Designing a minibinder against acylphosphatase

A tryptophan sat at the heart of this site on a Drosophilinae acylphosphatase, in a mostly helical hydrophobic patch with a polar rim. Nothing here rests on binding measurements; every structure and effect was predicted.

Target sequence: MMQPAEQIFSCGFELFGRVQGVCLRKQTRDLATMNQVRGWVMNTDEGTVKGQLEGTLPKVNVLKFWLLNIGSPRSIIERAEFTPTKEITSHNFSRFSIRYHNVAATKKAI

Starting binder, 63 residues: MSDAEFLKLAKEIIEKLNDKAGGVNLTEEEKEVLVNAIKVLVKNGQKEKAYKFLEKIIKEYQQ

A model of the two together, with the target as the first chain:
Amino acid sequence: MMQPAEQIFSCGFELFGRVQGVCLRKQTRDLATMNQVRGWVMNTDEGTVKGQLEGTLPKVNVLKFWLLNIGSPRSIIERAEFTPTKEITSHNFSRFSIRYHNVAATKKAI
Amino acid sequence: MSDAEFLKLAKEIIEKLNDKAGGVNLTEEEKEVLVNAIKVLVKNGQKEKAYKFLEKIIKEYQQ
Repeated sequence: MMQPAEQIFSCGFELFGRVQGVCLRKQTRDLATMNQVRGWVMNTDEGTVKGQLEGTLPKVNVLKFWLLNIGSPRSIIERAEFTPTKEITSHNFSRFSIRYHNVAATKKAI
Repeated sequence: MSDAEFLKLAKEIIEKLNDKAGGVNLTEEEKEVLVNAIKVLVKNGQKEKAYKFLEKIIKEYQQ
């Protein structure tokens, strides 16, 4: 008996404001990990914080609320952008991680 | 108020948020994530921010 094919949702985000260098990525990872939300978060060259949330719809929605309304002690989130929340068929990520811009891509290109 | 006392109070408040009539109720899963958000802030020494975030939760989800 196929018990609960857990519906998986994916939502990208980008945060604008004083969002880098203020422990925002760590707190987002900690909250996501505690709630079994998968995905990633990283600083961008443009000074924003960008990432992806992957989990059940209730968890994704609360994480979006968190990102709109809170951050690290020193962050000021002036604006958040989200992609449409979409159902996906299988997980793309095994955990929630902090990513670093282009390090892996640069190594592969050499 | 101690961190443990604050967390207990915050959890009790969040658990009662489903009492509004006719509205969209928070699921138990959503309540759990909200409690964990408060815990993350308290664990990082940000109790004043945790209090303010609890106020935002109440404003957003209270009847």

That tryptophan was the target's W66, flanked by L31, V62, F65 and I70, and the binder covered the patch with its second and third helices. Each candidate was made from the best design so far, which I'll call the template. All substitutions were in the binder.

1. K49Y replaced a helix 3 lysine that lay against target I70, S72 and P73 and hydrogen-bonded to the S72 backbone. The prediction was a far looser binder than the template. No reliable bound arrangement emerged, perhaps because a rigid ring could not fit where the flexible lysine had.

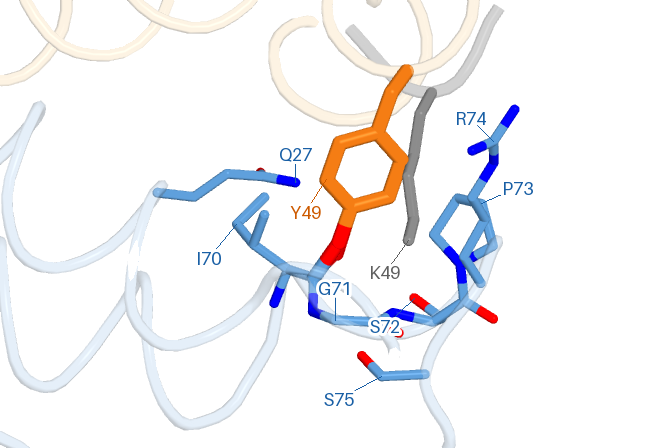
K49Y near target I70, S72 and P73, with the old side chain gray, the new one orange and target residues blue. Throughout, dashed lines are the polar contacts of just the one model drawn; the text goes by what most predictions agree on, which may be fewer bonds.

2. Let's talk about A37V, at a helix 2 alanine nestled against target L31 and W66. It hurt predicted binding badly, leaving the binder's placement uncertain. There was probably no room for valine's extra methyl groups.

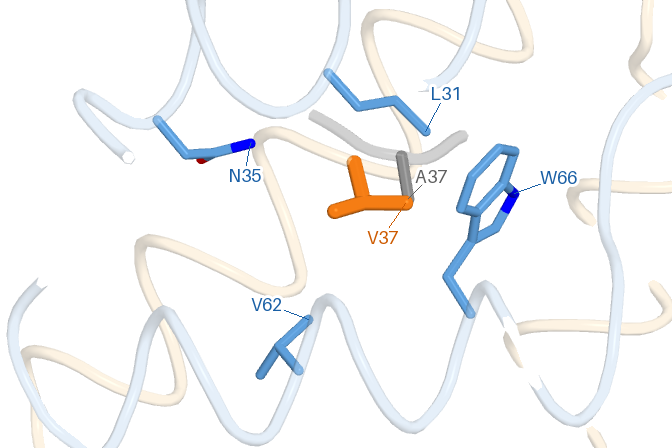
A37V beside target L31, V62 and W66.

3. Q46E changed a loop glutamine that rested on target P73. It seemed to enhance predicted affinity and became the template. The glutamate only grazed target Q27, but binder K49 gained a hydrogen bond to that residue and binder I57 met target F65. The benefit may have been indirect, with the new charge helping to orient the lysine.

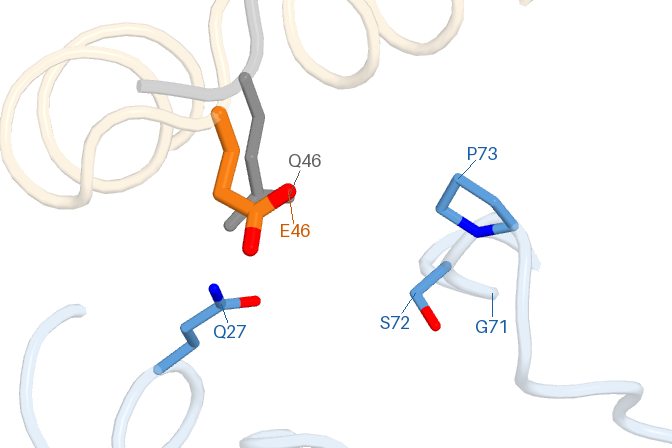
Q46E near target Q27 and P73.

4. Y61F removed the hydroxyl from a helix 3 tyrosine touching target F65. Next to the template, this variant was predicted to bind worse. The ring kept its contact, but binder K49 lost hydrogen bonds to target Q27 and the I70 backbone. That distant loss may have mattered, since nothing local explained the result.

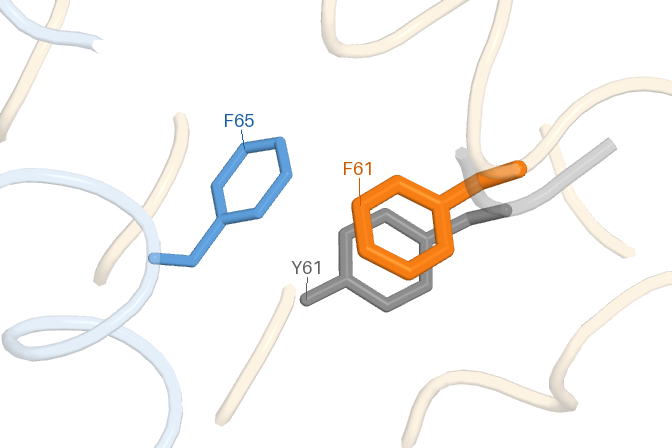
Y61F beside target F65.

5. E60L replaced a helix 3 glutamate that also leaned on target F65. It made the modelled binder much looser than the template. Leucine still reached F65 and binder K49 picked up target G71, but binder L41, K49 and Y61 lost their links to target W66, Q27 and F65, respectively. The branched side chain may have nudged the binder out of register.

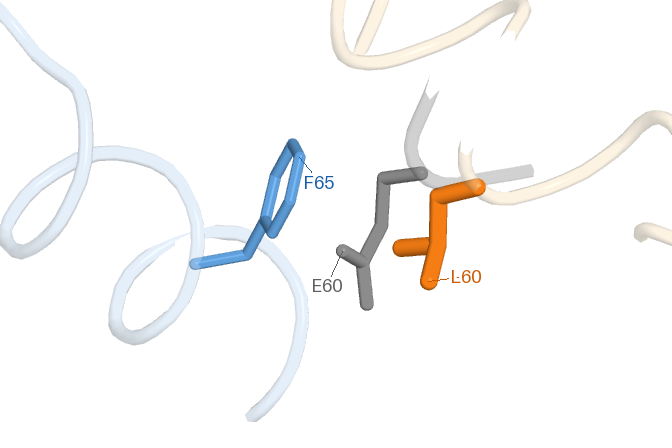
E60L beside target F65.

6. Consider N44H, at a helix 2 asparagine hydrogen-bonded to target K26. It helped predicted binding and was carried forward. Histidine lay against target K26 and Q27 and hydrogen-bonded to D30. Its ring plausibly suited this polar rim by offering both a packing surface and a bonding nitrogen.

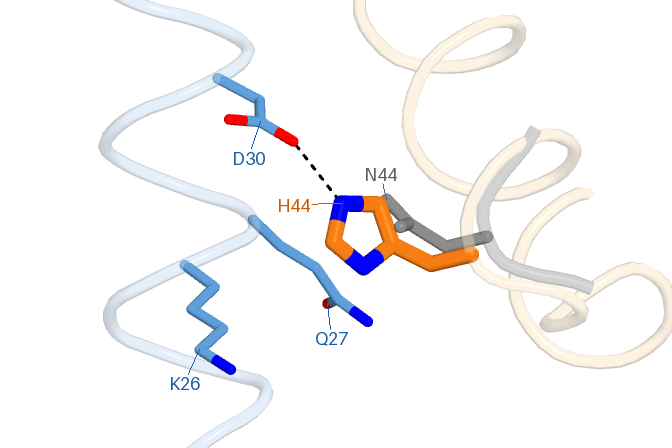
N44H with target K26, Q27 and D30.

7. K43A/K52R/E60A/Q62A changed a helix 2 lysine that brushed target D30, plus three helix 3 residues, of which only E60 had a steady partner, target F65. The set appeared to enhance computed affinity and became the template. R52 reached target P73, A60 kept the F65 contact, and A43 and A62 had no lasting partners. Binder K56 lost its hydrogen bond to the target's N69 backbone. Arginine's reach may have helped, but no substitution could be credited alone.

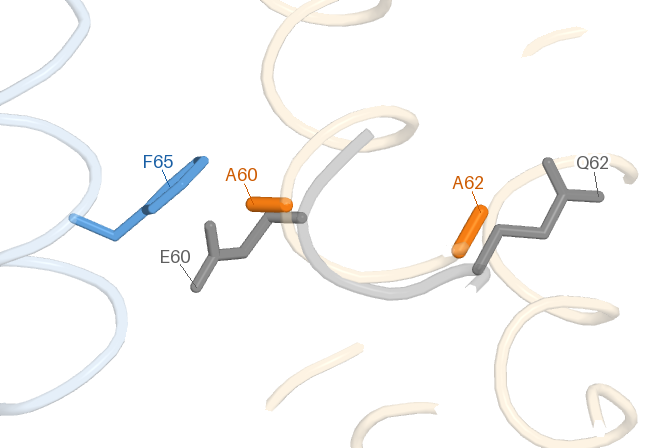
E60A/Q62A with target F65.

8. K49Q replaced the lysine that now hydrogen-bonded to target Q27 and touched I70 and S72. The variant was predicted to bind about as well as the template, which stayed in place. Glutamine kept the Q27 bond and bonded to the I70 backbone, while binder E46 gained a salt bridge to target R74. A flexible hydrogen-bond donor apparently sufficed here, even without a charge.

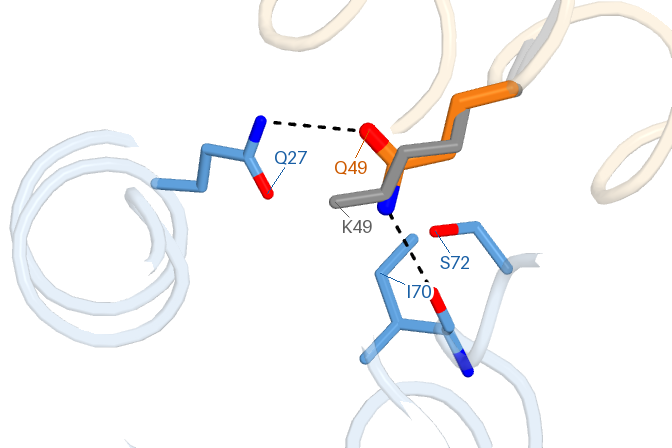
K49Q with target Q27, I70 and S72.

9. E30K/V33M/K56G/A60L altered both binding helices. Binder E30 had touched target P58 and V62, V33 had sat among target N35, K59 and V62, and K56 and A60 had met target N69 and F65, respectively. The expected result was a far looser binder, and no convincing complex formed. Crowding, a reversed charge near target K59 or a helix-weakening glycine could each have contributed.

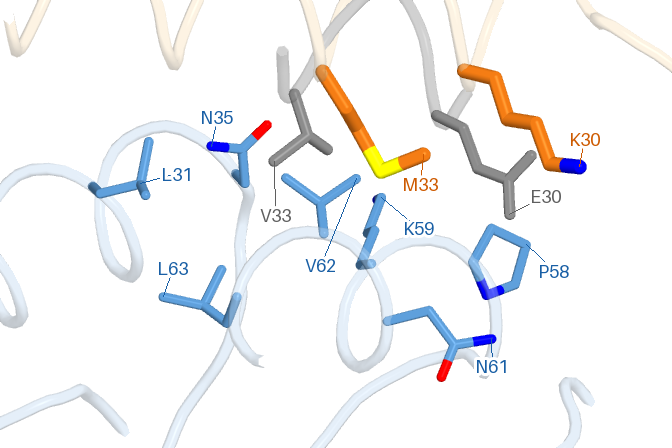
E30K/V33M near target N35, P58, K59 and V62.

10. Take H44T, which removed the histidine contacting target K26, Q27 and D30. It hurt predicted binding severely. Threonine hydrogen-bonded to Q27 instead, and binder K56 regained its bond to the target's N69 backbone. Threonine was probably too short to span the rim as histidine had.

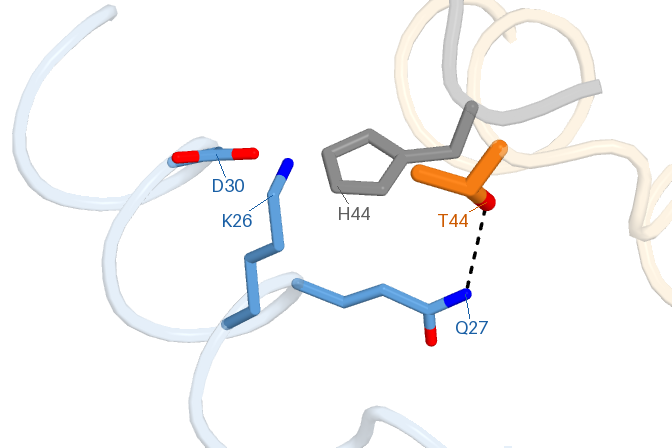
H44T with target K26, Q27 and D30.

11. T27V changed a loop threonine that skimmed target P58. It seemed to leave predicted affinity intact and was not kept. Valine settled onto P58, while binder K49 lost contact with target S72. A little extra packing at this edge apparently counted for little.

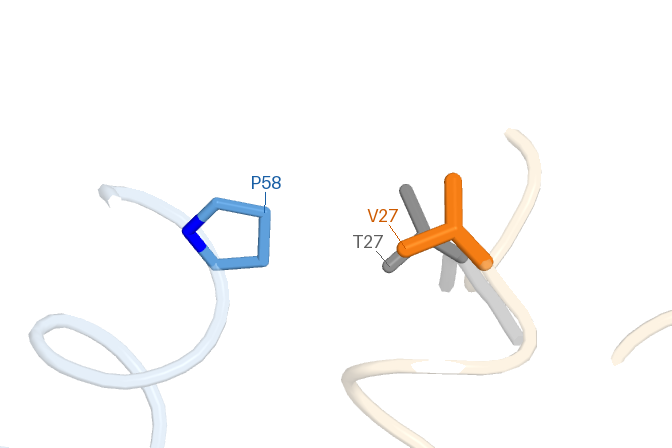
T27V beside target P58.

12. G22E/T27S/K49R/Y61F combined a loop glycine without a partner, the threonine near target P58, the lysine at target Q27, I70 and S72, and the tyrosine on target F65. Modelled binding roughly matched the template's, so none was retained. Arginine bonded to Q27 and the I70 backbone and touched S72, and the other positions behaved as before. This again suggested that position 49 accepted long polar side chains.

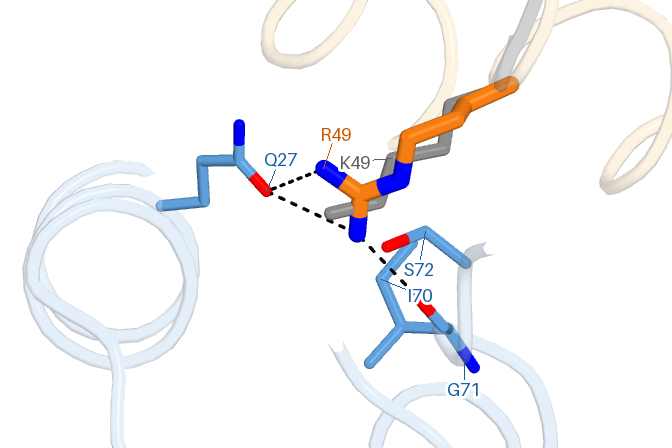
K49R with target Q27, I70 and S72.

13. L34F enlarged a helix 2 leucine lying against target V62 and F65. It made the binder neither tighter nor looser in prediction, and the template stood. Phenylalanine kept both partners, so the position seemed to have room for a ring without rewarding it.

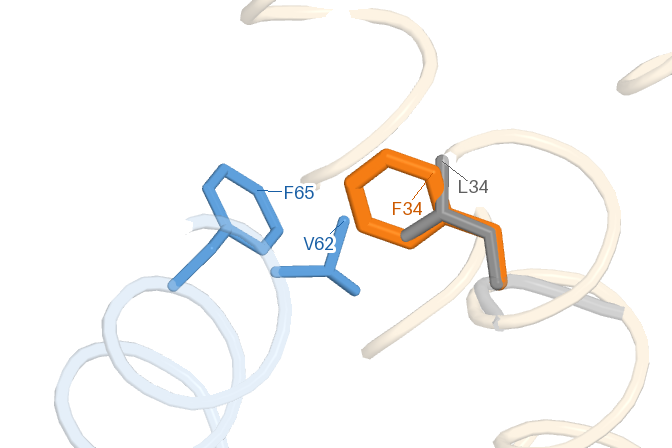
L34F with target V62 and F65.

14. Now for T27V/E30F/F53V/I57K. Binder T27 and E30 had been near target P58, F53 had spanned target F65, W66, N69 and I70, and I57 had touched target F65. The combination greatly hurt predicted binding and gave no dependable docking. Shrinking the central ring and putting a charge beside the hydrophobic patch were plausible causes, though only T27V had been tried alone.

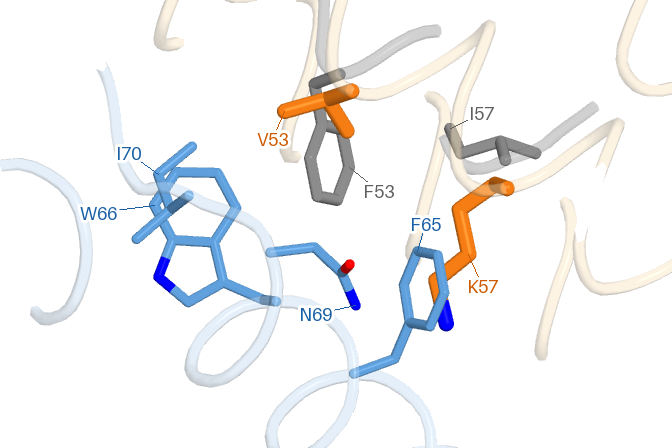
F53V/I57K, laid onto the template's pose, with target F65, W66, N69 and I70.

15. E32Q neutralized a helix 2 glutamate that scarcely reached target N35. It appeared to leave computed affinity unchanged and was not adopted. Glutamine's contact was just as marginal, suggesting that this charge contributed little.

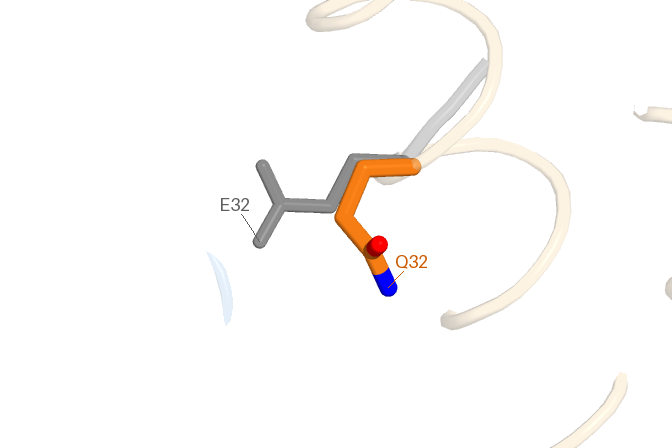
E32Q, with no target residue close enough to draw.

16. V33L/L34M/K49T/F53N changed two helix 2 residues resting on target V62 and two helix 3 residues resting on target I70. Next to the template, the variant was predicted to bind far worse. It found no trustworthy position on the target. Trading the central phenylalanine for a small polar residue was a likely cause, but the other substitutions could not be excluded.

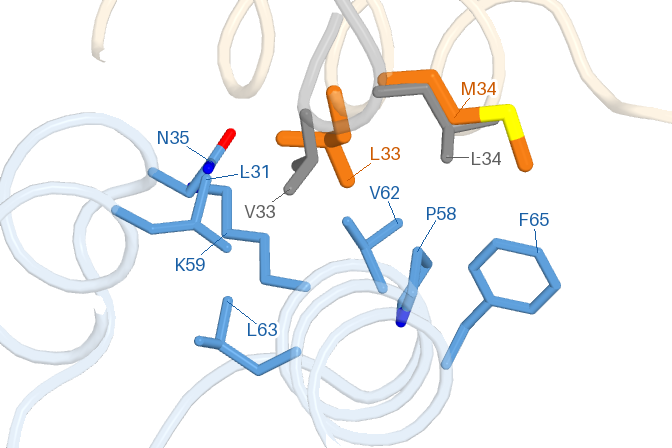
V33L/L34M near target N35, K59, V62 and F65.

17. E15A/K16S/I58V/Y61F involved helices 1 and 3, and only Y61 had a steady partner, target F65. The predicted binder was neither tighter nor looser, so the template remained. F61 kept that contact, the other three stayed off the interface, and binder K56 regained its bond to the target's N69 backbone. Most of the set probably lay too far away to matter.

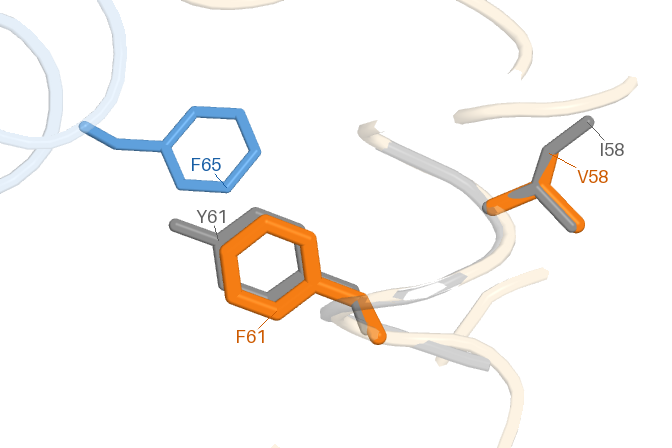
I58V/Y61F with target F65.

18. Let's return to Y61F alone, at the tyrosine on target F65, now in the updated template. It didn't appreciably change predicted binding and was not kept. The ring still met F65. Given candidate 4, the cost of losing the hydroxyl apparently depended on the rest of the design.

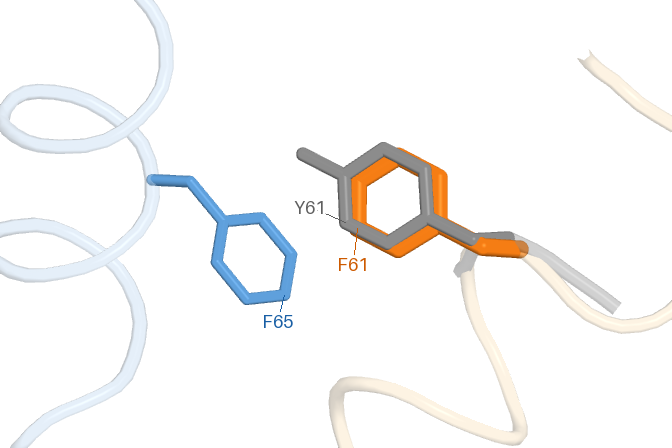
Y61F beside target F65.

19. V40I lengthened a helix 2 valine touching target Q27, D30 and L31. It seemed to leave predicted affinity intact, and valine stayed. Isoleucine also reached target M34, a contact perhaps too peripheral to pay off.

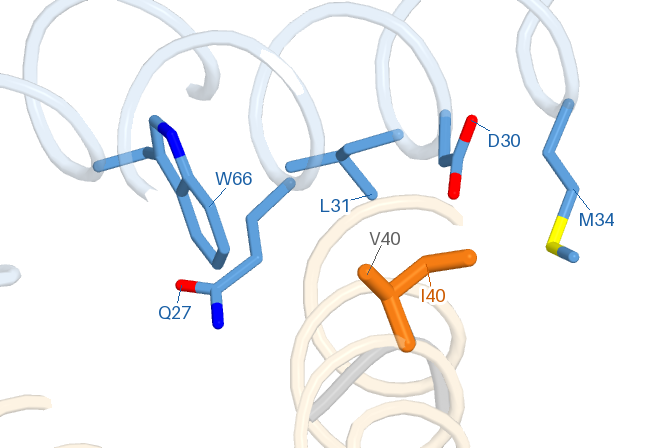
V40I with target Q27, D30, L31 and M34.

The best design overall was candidate 7, carrying K43A/N44H/Q46E/K52R/E60A/Q62A. It was predicted to bind far better than the start, with a confidently modelled interface.

Final sequence: MSDAEFLKLAKEIIEKLNDKAGGVNLTEEEKEVLVNAIKVLVAHGEKEKAYRFLEKIIKAYAQ

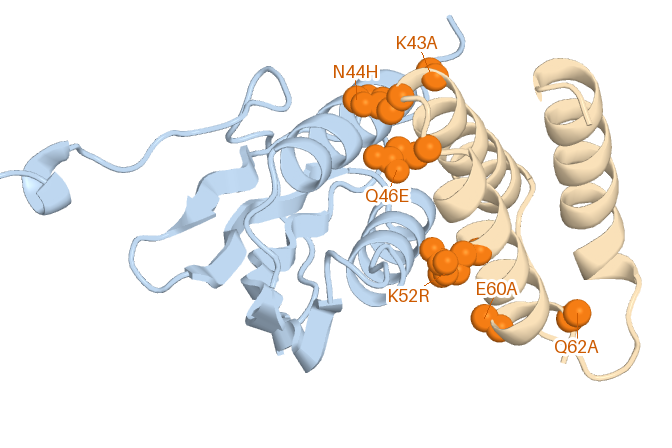
The final complex, with the target pale blue, the binder pale orange and the substituted side chains as orange spheres.

The predictions favored a closely fitted hydrophobic center, with binder V33, L34, A37, V40, L41, F53 and I57 covering target L31, V62, F65, W66 and I70. Position 37 appeared to need a very small side chain, whereas 34 and 40 accepted larger ones without gain. An aromatic at 53 looked important, although it was only changed alongside other residues. Beside target F65, the preferred design had alanine at 60 and tyrosine at 61.

At the rim, the predictions favored histidine at 44 facing target K26, Q27 and D30, glutamate at 46, and a long, flexible hydrogen-bond donor at 49. Binder E29 and N36 supplied polar links to target K59 and N35 but were never varied. The things to avoid were valine at 37, threonine at 44, tyrosine at 49 and leucine at 60, each of which sharply weakened predicted binding on its own.